# Designing a minibinder against a Hymenobacter STAS/SEC14 domain protein

Our target was a STAS/SEC14 domain-containing protein from an unclassified Hymenobacter.

Target sequence: MEALTRIVHRANGQPYCITECRPAEGWLQTTWLGFVTPADAEQGALAALQPLCQGPVAGLLNDNSQIKGPWFDSITWLKHVWAPQAERLGLRYIAHVAQPHTEDDMEALFERNPFGQSIDLQVFTLPEDAAAWLRDCLHHHAQPAEAPPSNPAKPQVTST

Starting binder sequence: PPYSLEEMRELFEEALAEFGLDFEETPAARELNRELWENYGSVEDEEWVRRQLRWQAKEIKRAQ

Backbone model:
């Protein structure tokens, strides 16, 4: 079933952003390929928010390991346009796999913090570490906060 | 397009020089220039293009 993948192409026909719904893992996964201008980044990031899974998804594994240039001119747009939309759609966790020589990614993501306090972000050099962290986040996300199993008439946090 | 391959090289040489690198003596720069032109050569914002080229030069310097 390939209905769980969306591919965005450059004007020249080359794919540059692949979004996959990973239902067994419970997350969206984005993979970026090659050079990405700010316009390409905006188009691909918005496409990643279009419905693809059977329901809301709280986690995103964003893989920048194959991107070939800086993406940091998109940080302000991510903060003011993309992140509020992602938050409204229920996104809560982003595992970011960085480009090689990750210092610039770390500065952009932690010092400039485009995702604010509503989305937890962590940066990794290896995709398997990103996946492990995201699994842990989603496990804890699925447990209701302050929901004692045997007590009636208790306060309950309504999910989304 | 706003830049020919040769014009892209000239801009890249300026960026490389900021980091003490020479295009002809830096194989990574020679290997990358055509790809830089293919991806940035149609971008009208020259200030933006120069920032991308400086980032690439910095990365080449770091890798030495």
């Amino acid at each position: 079933m390939e209905a769980l993948t969306r591919i965005v192409h450059r004007a020249n026909g080359q794919p540059y952003c692949i979004t996959e719904c990973r239902p067994a893992e419970g997350w969206l996964q984005t993979t970026w390929l090659g050079f990405v201008t700010p316009a390409d980044a905006e188009q691909g990031a918005l496409a990643a928010l279009q419905p693809l899974c059977q329901g809301p998804v709280a986690g995103l594994l964003n893989d920048n390991s194959q991107i070939k240039g800086p993406w940091f001119d998109s940080i302000t747009w991510l903060k003011h346009v993309w992140a509020p939309q992602a938050e409204r759609l229920g996104l809560r966790y982003i595992a970011h796999v960085a480009q090689p020589h990750t210092e610039d990614d770390m500065e952009a993501l932690f010092e400039r913090n485009p995702f604010g306090q509503s989305i937890d972000l962590q940066v990794f050099t290896l995709p398997e570490d990103a996946a492990a962290w995201l699994r842990d986040c989603l496990h804890h996300h699925a447990q209701p906060a302050e929901a004692p199993p045997s007590n009636p008439a208790k306060p309950q946090v309504t999910s989304t | 397009p706003p830049y020919s391959l040769e014009e892209m090289r000239e801009l890249f040489e300026e960026a490389l020089a900021e980091f003490g690198l020479d295009f002809e003596e830096t194989p990574a720069a020679r290997e990358l220039n055509r790809e830089l032109w293919e991806n940035y050569g149609s971008v009208e914002d020259e200030e933006w293009v120069r920032r991308q080229l400086r980032w690439q030069a910095k990365e080449i310097k770091r890798a030495q």

Every structure and every effect on binding described here was computed, not measured.

## 1. R51K and Q56H

The first candidate, carrying R51K and Q56H, was predicted to enhance affinity over the starting binder. Both positions sat on the binder's third helix. At 51, lysine kept the salt bridge that arginine had made with the target's D73. At 56, glutamine had hydrogen-bonded to the backbone of target K68, whereas histidine rested against both K68 and F35. Elsewhere, binder Q52 settled onto target P70, binder W48 lost its hydrogen bond to D73, and binder E59 no longer sat close to the like charge of target D104.

A flat ring may have suited the surface around F35, but the edits came together, so we could credit neither alone. This became the working design.

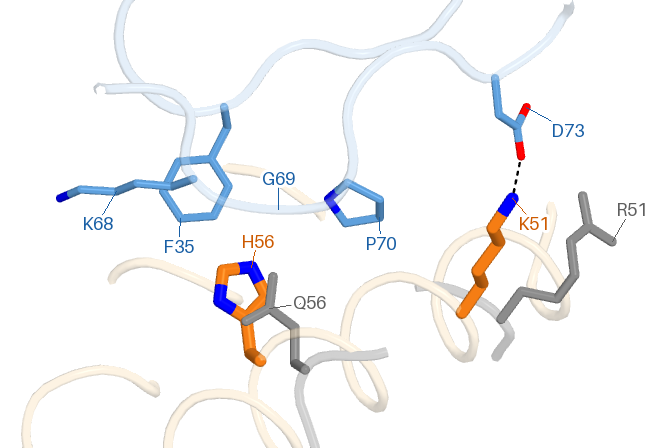
Q56H and R51K near target F35, K68, P70 and D73, with old side chains in gray, new ones in orange and target residues in blue. Throughout, dashed lines are the polar contacts of just the one model drawn; the discussion ignores those that don't recur across predictions.

## 2. Y40F and W48V

With Y40F and W48V in place, the binder appeared in the prediction to outbind the working design. On the second helix, Y40 had touched only the target's F35. Phenylalanine, the same ring without the hydroxyl, reached V36 and T37 as well. On the third helix, the bulky W48 had covered target T37 and P38, while valine met only P38. Binder Q52 also gained a hydrogen bond to the backbone of target P70.

Perhaps the smaller residue at 48 left room for the ring at 40, though their contributions were not separated. Both edits were carried forward.

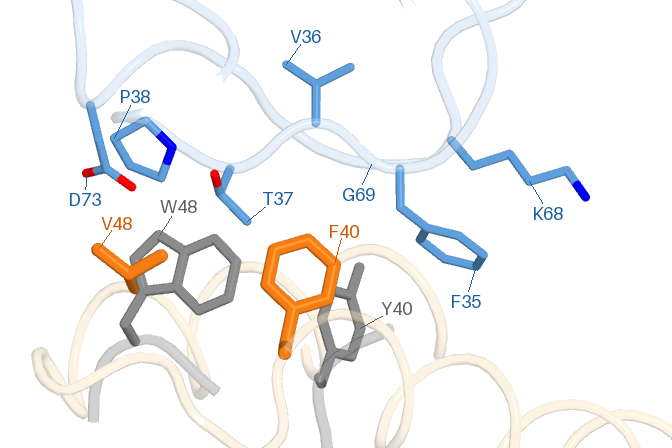
Y40F and W48V beside target F35, V36, T37 and P38.

## 3. N39D

The complex bearing N39D was predicted to be much looser than with the working design. N39, on the second helix, had lain against the target's F35. With aspartate there, the binder could not be placed reliably, so we had no new contacts to interpret.

These side chains are nearly the same shape, which points to the charge: a carboxylate is costly to strip of water beside an aromatic ring. We kept asparagine.

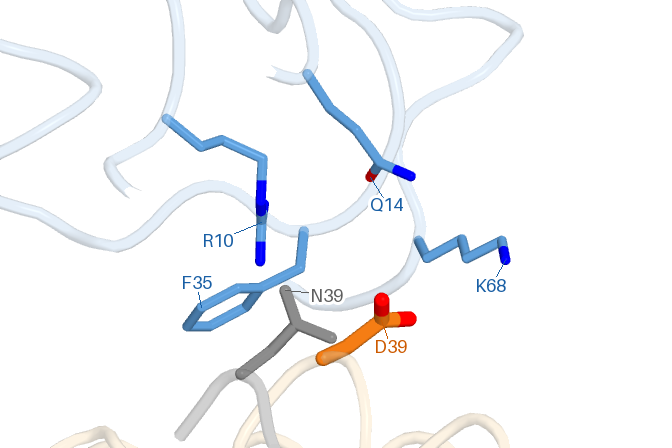
N39D with target R10, Q14, F35 and K68.

## 4. L36E and V48A

In silico, L36E with V48A lowered affinity sharply. Binder L36 had nestled against target F35, and V48 against target P38, but glutamate and alanine only grazed those partners. The loss spread, with binder E35 leaving F35 and binder F40 leaving target V36 and T37. New contacts from binder Q52 and W55 to target K68 did not make up for it.

One edit put charge on a nonpolar surface and the other removed nonpolar bulk, so either could have been responsible. Neither was kept.

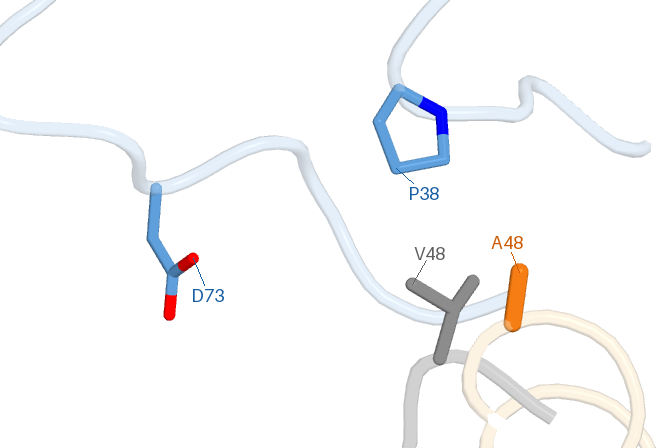
V48A with target P38 and D73.

## 5. Q52Y

When we put Q52Y into the binder, predicted affinity fell. Q52 had leaned on the target's P70 and hydrogen-bonded to its backbone. Tyrosine did both, added a hydrogen bond to the backbone of target V36, and reached P38. Binder W55 and H56 also gained contacts with target K68, while F40 slipped off V36.

So the interface looked richer and still fared worse, which the contacts did not explain. Glutamine stayed in the working design.

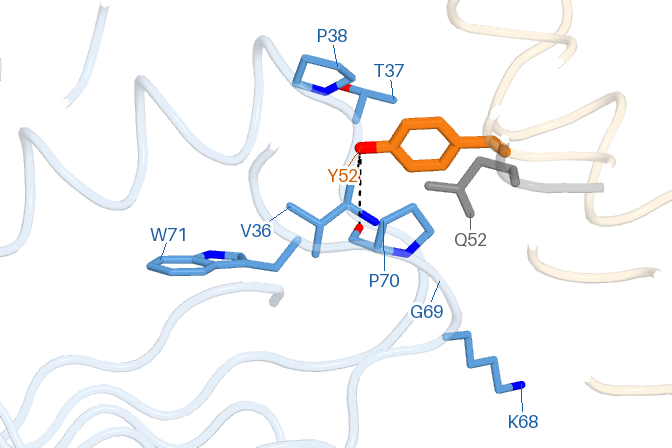
Q52Y among target V36, P38, K68 and P70.

## 6. V48E and R62Q

Predicted binding, given V48E and R62Q, dropped steeply. Where valine had sat against the target's P38, glutamate merely brushed T37 and P38. Near the end of the third helix, R62 had lain along target H101 and hydrogen-bonded to its backbone, but the shorter glutamine found no lasting partner. Binder F40 also lost target V36, and Q52 lost its hydrogen bond to P70.

The pair plausibly loosened both ends of the helix's binding face, though we could not divide the blame. We dropped both edits.

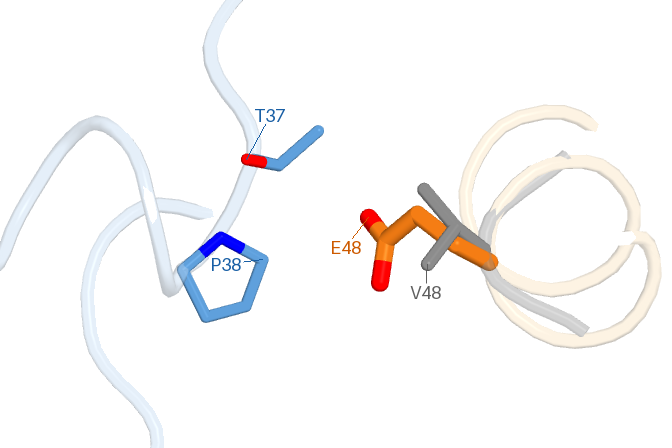
V48E near target T37 and P38, with the old binder laid onto the new pose.

## 7. N39Q and Q52W

The candidate with N39Q and Q52W was predicted to be strongly affinity-lowering. We had started with N39 against target F35 and Q52 bonded to the backbone of target P70. After the edits, the prediction gave no trustworthy arrangement of the complex.

Both replacements were larger, so crowding was a possible cause, but we could not locate it. The working design was unchanged.

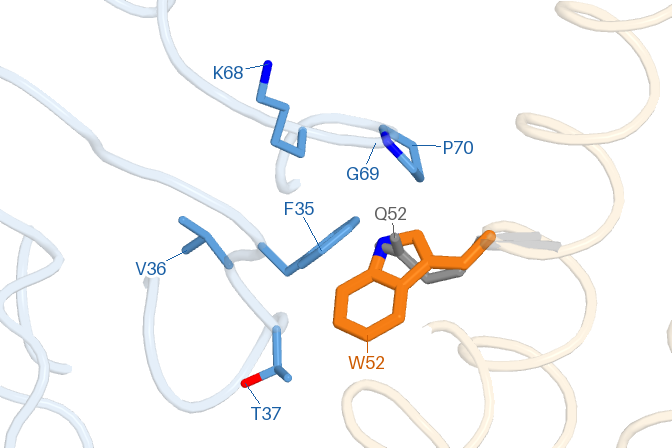
Q52W with target F35, V36, K68 and P70.

## 8. L32F and E59D

With L32F and E59D in place, the modelled binder fell far short of the working design. L32, on the second helix, had only skimmed the target's F35, and phenylalanine made no consistent contact at all. On the third helix, aspartate lay more closely against target H101 than E59 had. Binder F40 lost its contact with target V36.

These modest changes hardly accounted for so large a drop. Aspartate favors helices less than glutamate does, so the binder's own structure may have suffered. Neither edit was retained.

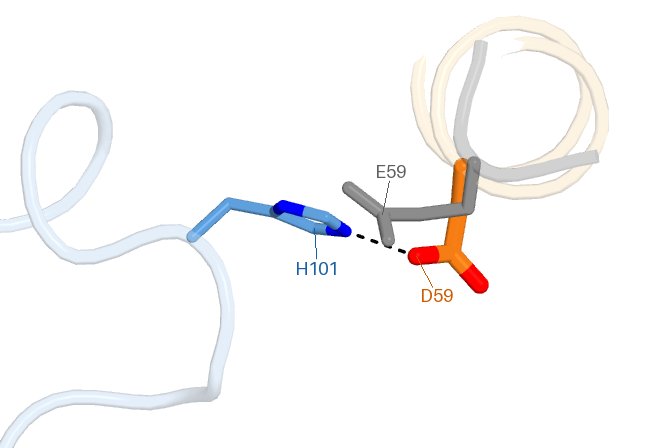
E59D beside target H101.

## 9. F40I and H56Q

The complex bearing F40I and H56Q was predicted to be looser than with the working design. F40 had spanned target F35, V36 and T37, whereas isoleucine held none of them steadily. H56 had rested on target F35 and K68, whereas the restored glutamine made only glancing contact with F35, K68 and G69. Binder Q52 shifted away from target P70 toward F35 and the K68 backbone.

Isoleucine is also nonpolar, so its lost contacts suggested that shape and reach mattered at 40. Since both rings went at once, we could not weigh them separately, and both stayed in the working design.

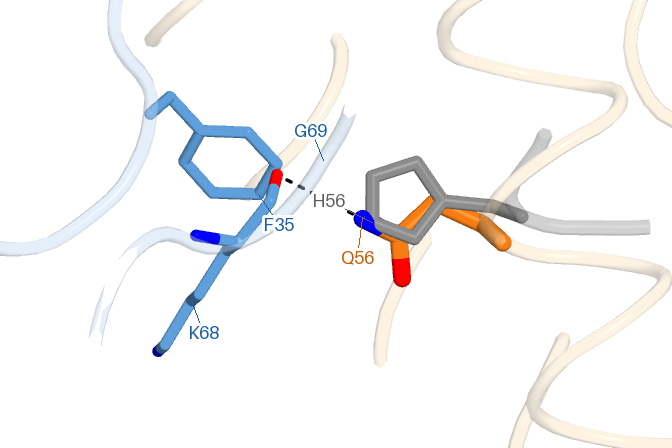
H56Q with target F35, K68 and G69.

## 10. Q52E and E59P

In silico, Q52E with E59P caused a large loss of affinity. Q52 had bonded to the backbone of target P70, and E59 had made only light contact with target H101. This candidate gave no dependable binding geometry.

Chemistry offered a suspect at each position. Glutamate lacks glutamine's side-chain hydrogen-bond donor and would bring negative charge toward target D73, while proline tends to break a helix. We set both edits aside.

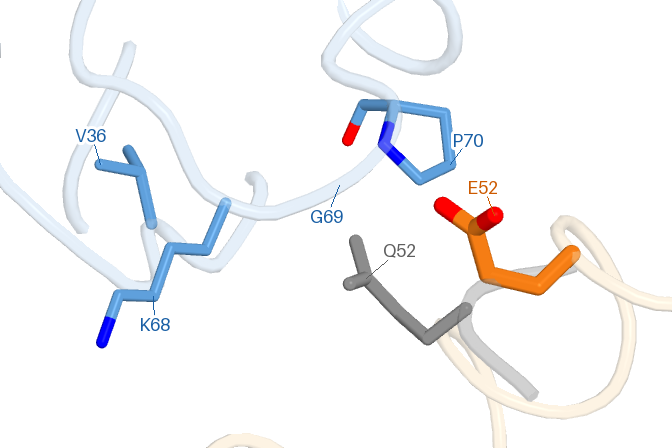
Q52E near target V36, K68, G69 and P70, with the candidate laid onto the earlier design's pose.

## 11. V48Q

When we put V48Q into the binder, computed affinity declined. Glutamine lay against the target's P38 just as valine had, and no other contact changed.

The likely difference was the character of that contact. Proline presents a nonpolar ring, which a compact hydrocarbon suits better than a flexible, polar amide does. Valine remained.

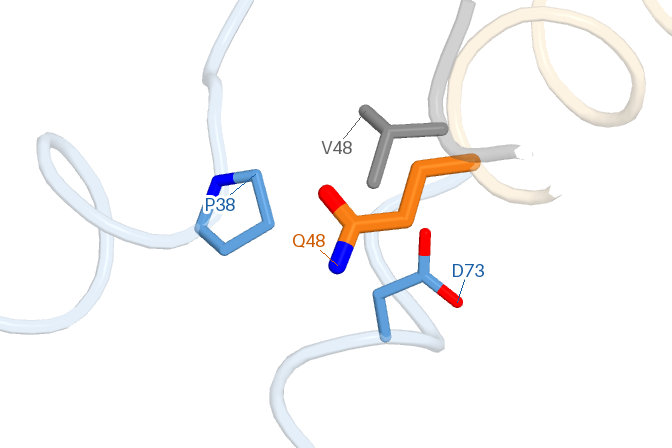
V48Q with target P38 and D73.

## 12. L32W and K51E

Given L32W and K51E, modelled binding weakened. Tryptophan reached target F35 and K68, where leucine had scarcely met F35. But K51's salt bridge with target D73 gave way to a close approach between negative charges, and binder F40 lost target V36.

Repulsion was the natural explanation, although we never saw either edit alone and could not tell whether the tryptophan helped. Neither went forward.

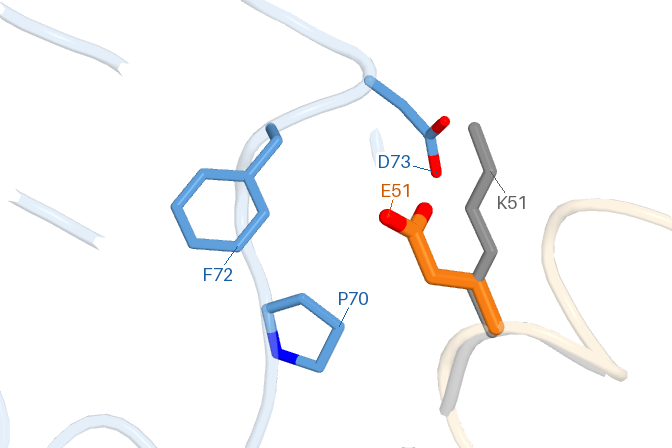
K51E near target P70, F72 and D73.

## 13. V48K

The V48K candidate was predicted to lower affinity substantially. Lysine kept valine's contact with the target's P38 and even added a salt bridge with D73.

The contacts alone would have suggested a gain. However, binder K51 already paired with D73, and a long, charged side chain may have been a poor cover for P38. That reading agreed with the glutamine result, and we again kept valine.

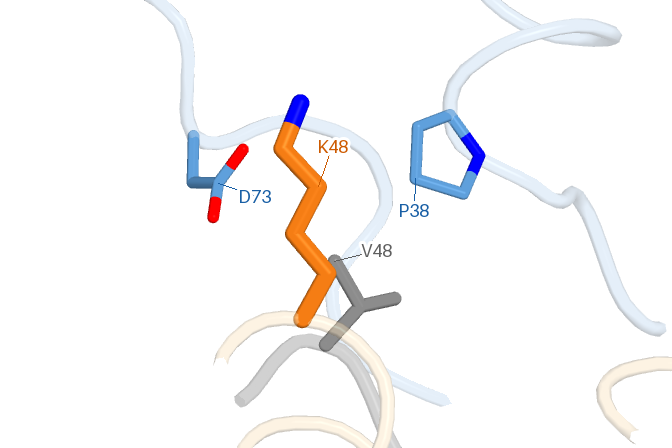
V48K beside target P38 and D73.

## 14. E35Q and K58R

With E35Q and K58R in place, the binder was predicted to roughly match the working design. At binder position 35, glutamine lay against the target's F35 as glutamate had. On the third helix, K58 had just grazed target D104, and arginine just grazed D105.

Apparently the charge at 35 was dispensable and position 58 was peripheral, unless opposing effects cancelled. With no clear gain, the working design stood.

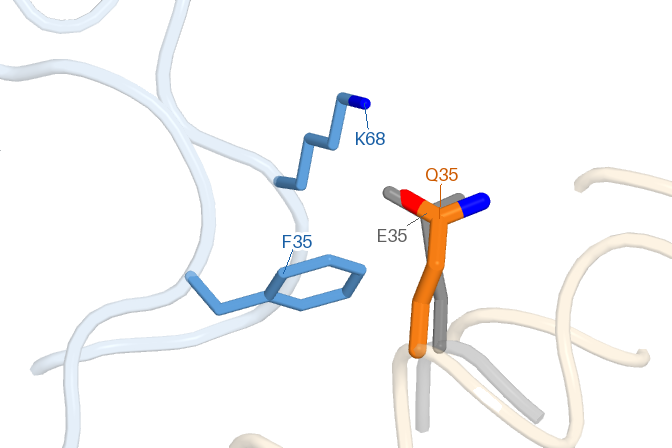
E35Q with target F35 and K68.

## 15. Q52R

The complex bearing Q52R was predicted to be tighter than with the working design. Arginine stayed against the target's P70, exchanged glutamine's hydrogen bond to the P70 backbone for one to the V36 backbone, and formed a salt bridge with D73. Binder K51 drew in against P70 and D73. F40 lost target V36, so that contact was evidently not essential.

Tyrosine had also reached the V36 backbone without benefit, which suggested that arginine's charge and flexibility made the difference. Yet a salt bridge to D73 had not rescued lysine at 48, so where the charge came from seemed to matter too. Q52R joined the working design.

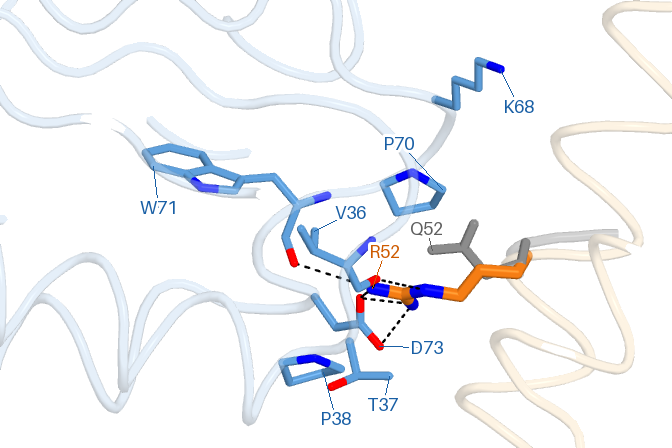
Q52R among target V36, P38, P70 and D73.

## 16. L36Q

In silico, L36Q reduced affinity greatly. Glutamine still lay against the target's F35, as leucine had, so the pattern of contacts did not reveal the cost.

We inferred that the aromatic ring needed a nonpolar partner here, consistent with the poor showing of the candidate containing L36E. Leucine stayed.

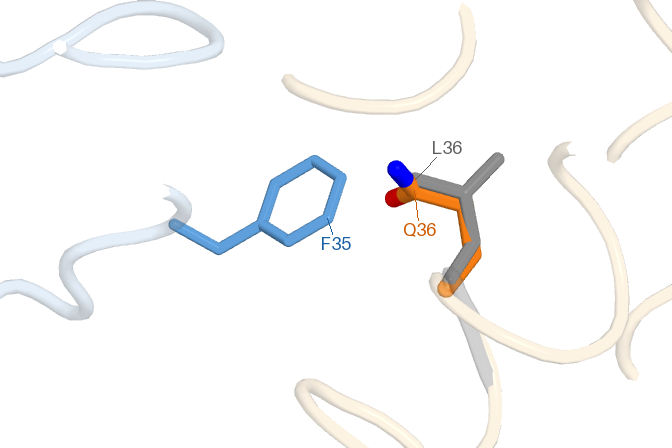
L36Q against target F35.

## What the predictions favored

The best design came from candidate 15 and carried Y40F, W48V, R51K, Q52R and Q56H. It was predicted to bind far better than the starting binder, with a confidently modelled interface.

Final binder sequence: PPYSLEEMRELFEEALAEFGLDFEETPAARELNRELWENFGSVEDEEVVRKRLRWHAKEIKRAQ

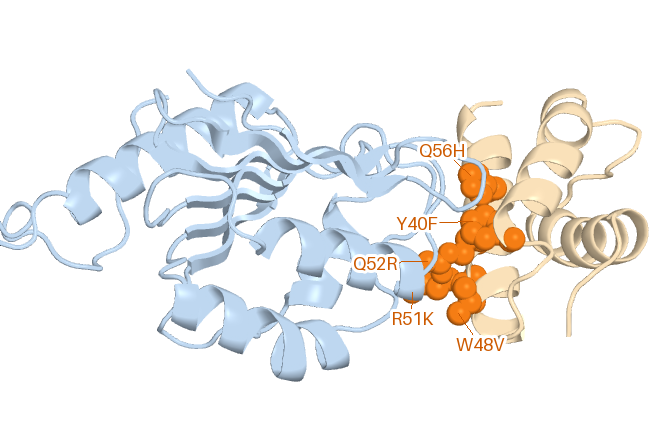
The final complex, with the target in pale blue, the binder in pale orange and side chains that differ from the start as orange spheres.

So what did this target want? First, the predictions favored a close, largely nonpolar wrap around its F35, made by binder E35, L36, N39, F40 and H56. Position 36 needed a hydrophobic side chain, and 39 did best as a small neutral amide, while 35 seemed to accept acid or amide. Rings at 40 and 56 were favored, although each was tested only alongside another edit. Next door, target P38 was best served by a compact nonpolar valine at 48.

Second, the predictions favored positive charge at binder 51 and 52, where lysine and arginine lay against target P70 and paired with D73. Farther along, binder W55, which was never varied, covered target G69, P70, Q99 and T102, and R62 met H101.

The predictions argued against polar or charged residues at 36 and 48, aspartate at 39 and large aromatics at 52. Less directly, they also argued against acids facing D73 and proline within the third helix. Extra contacts did not by themselves raise predicted affinity: the side chain's chemistry had to suit the surface it met.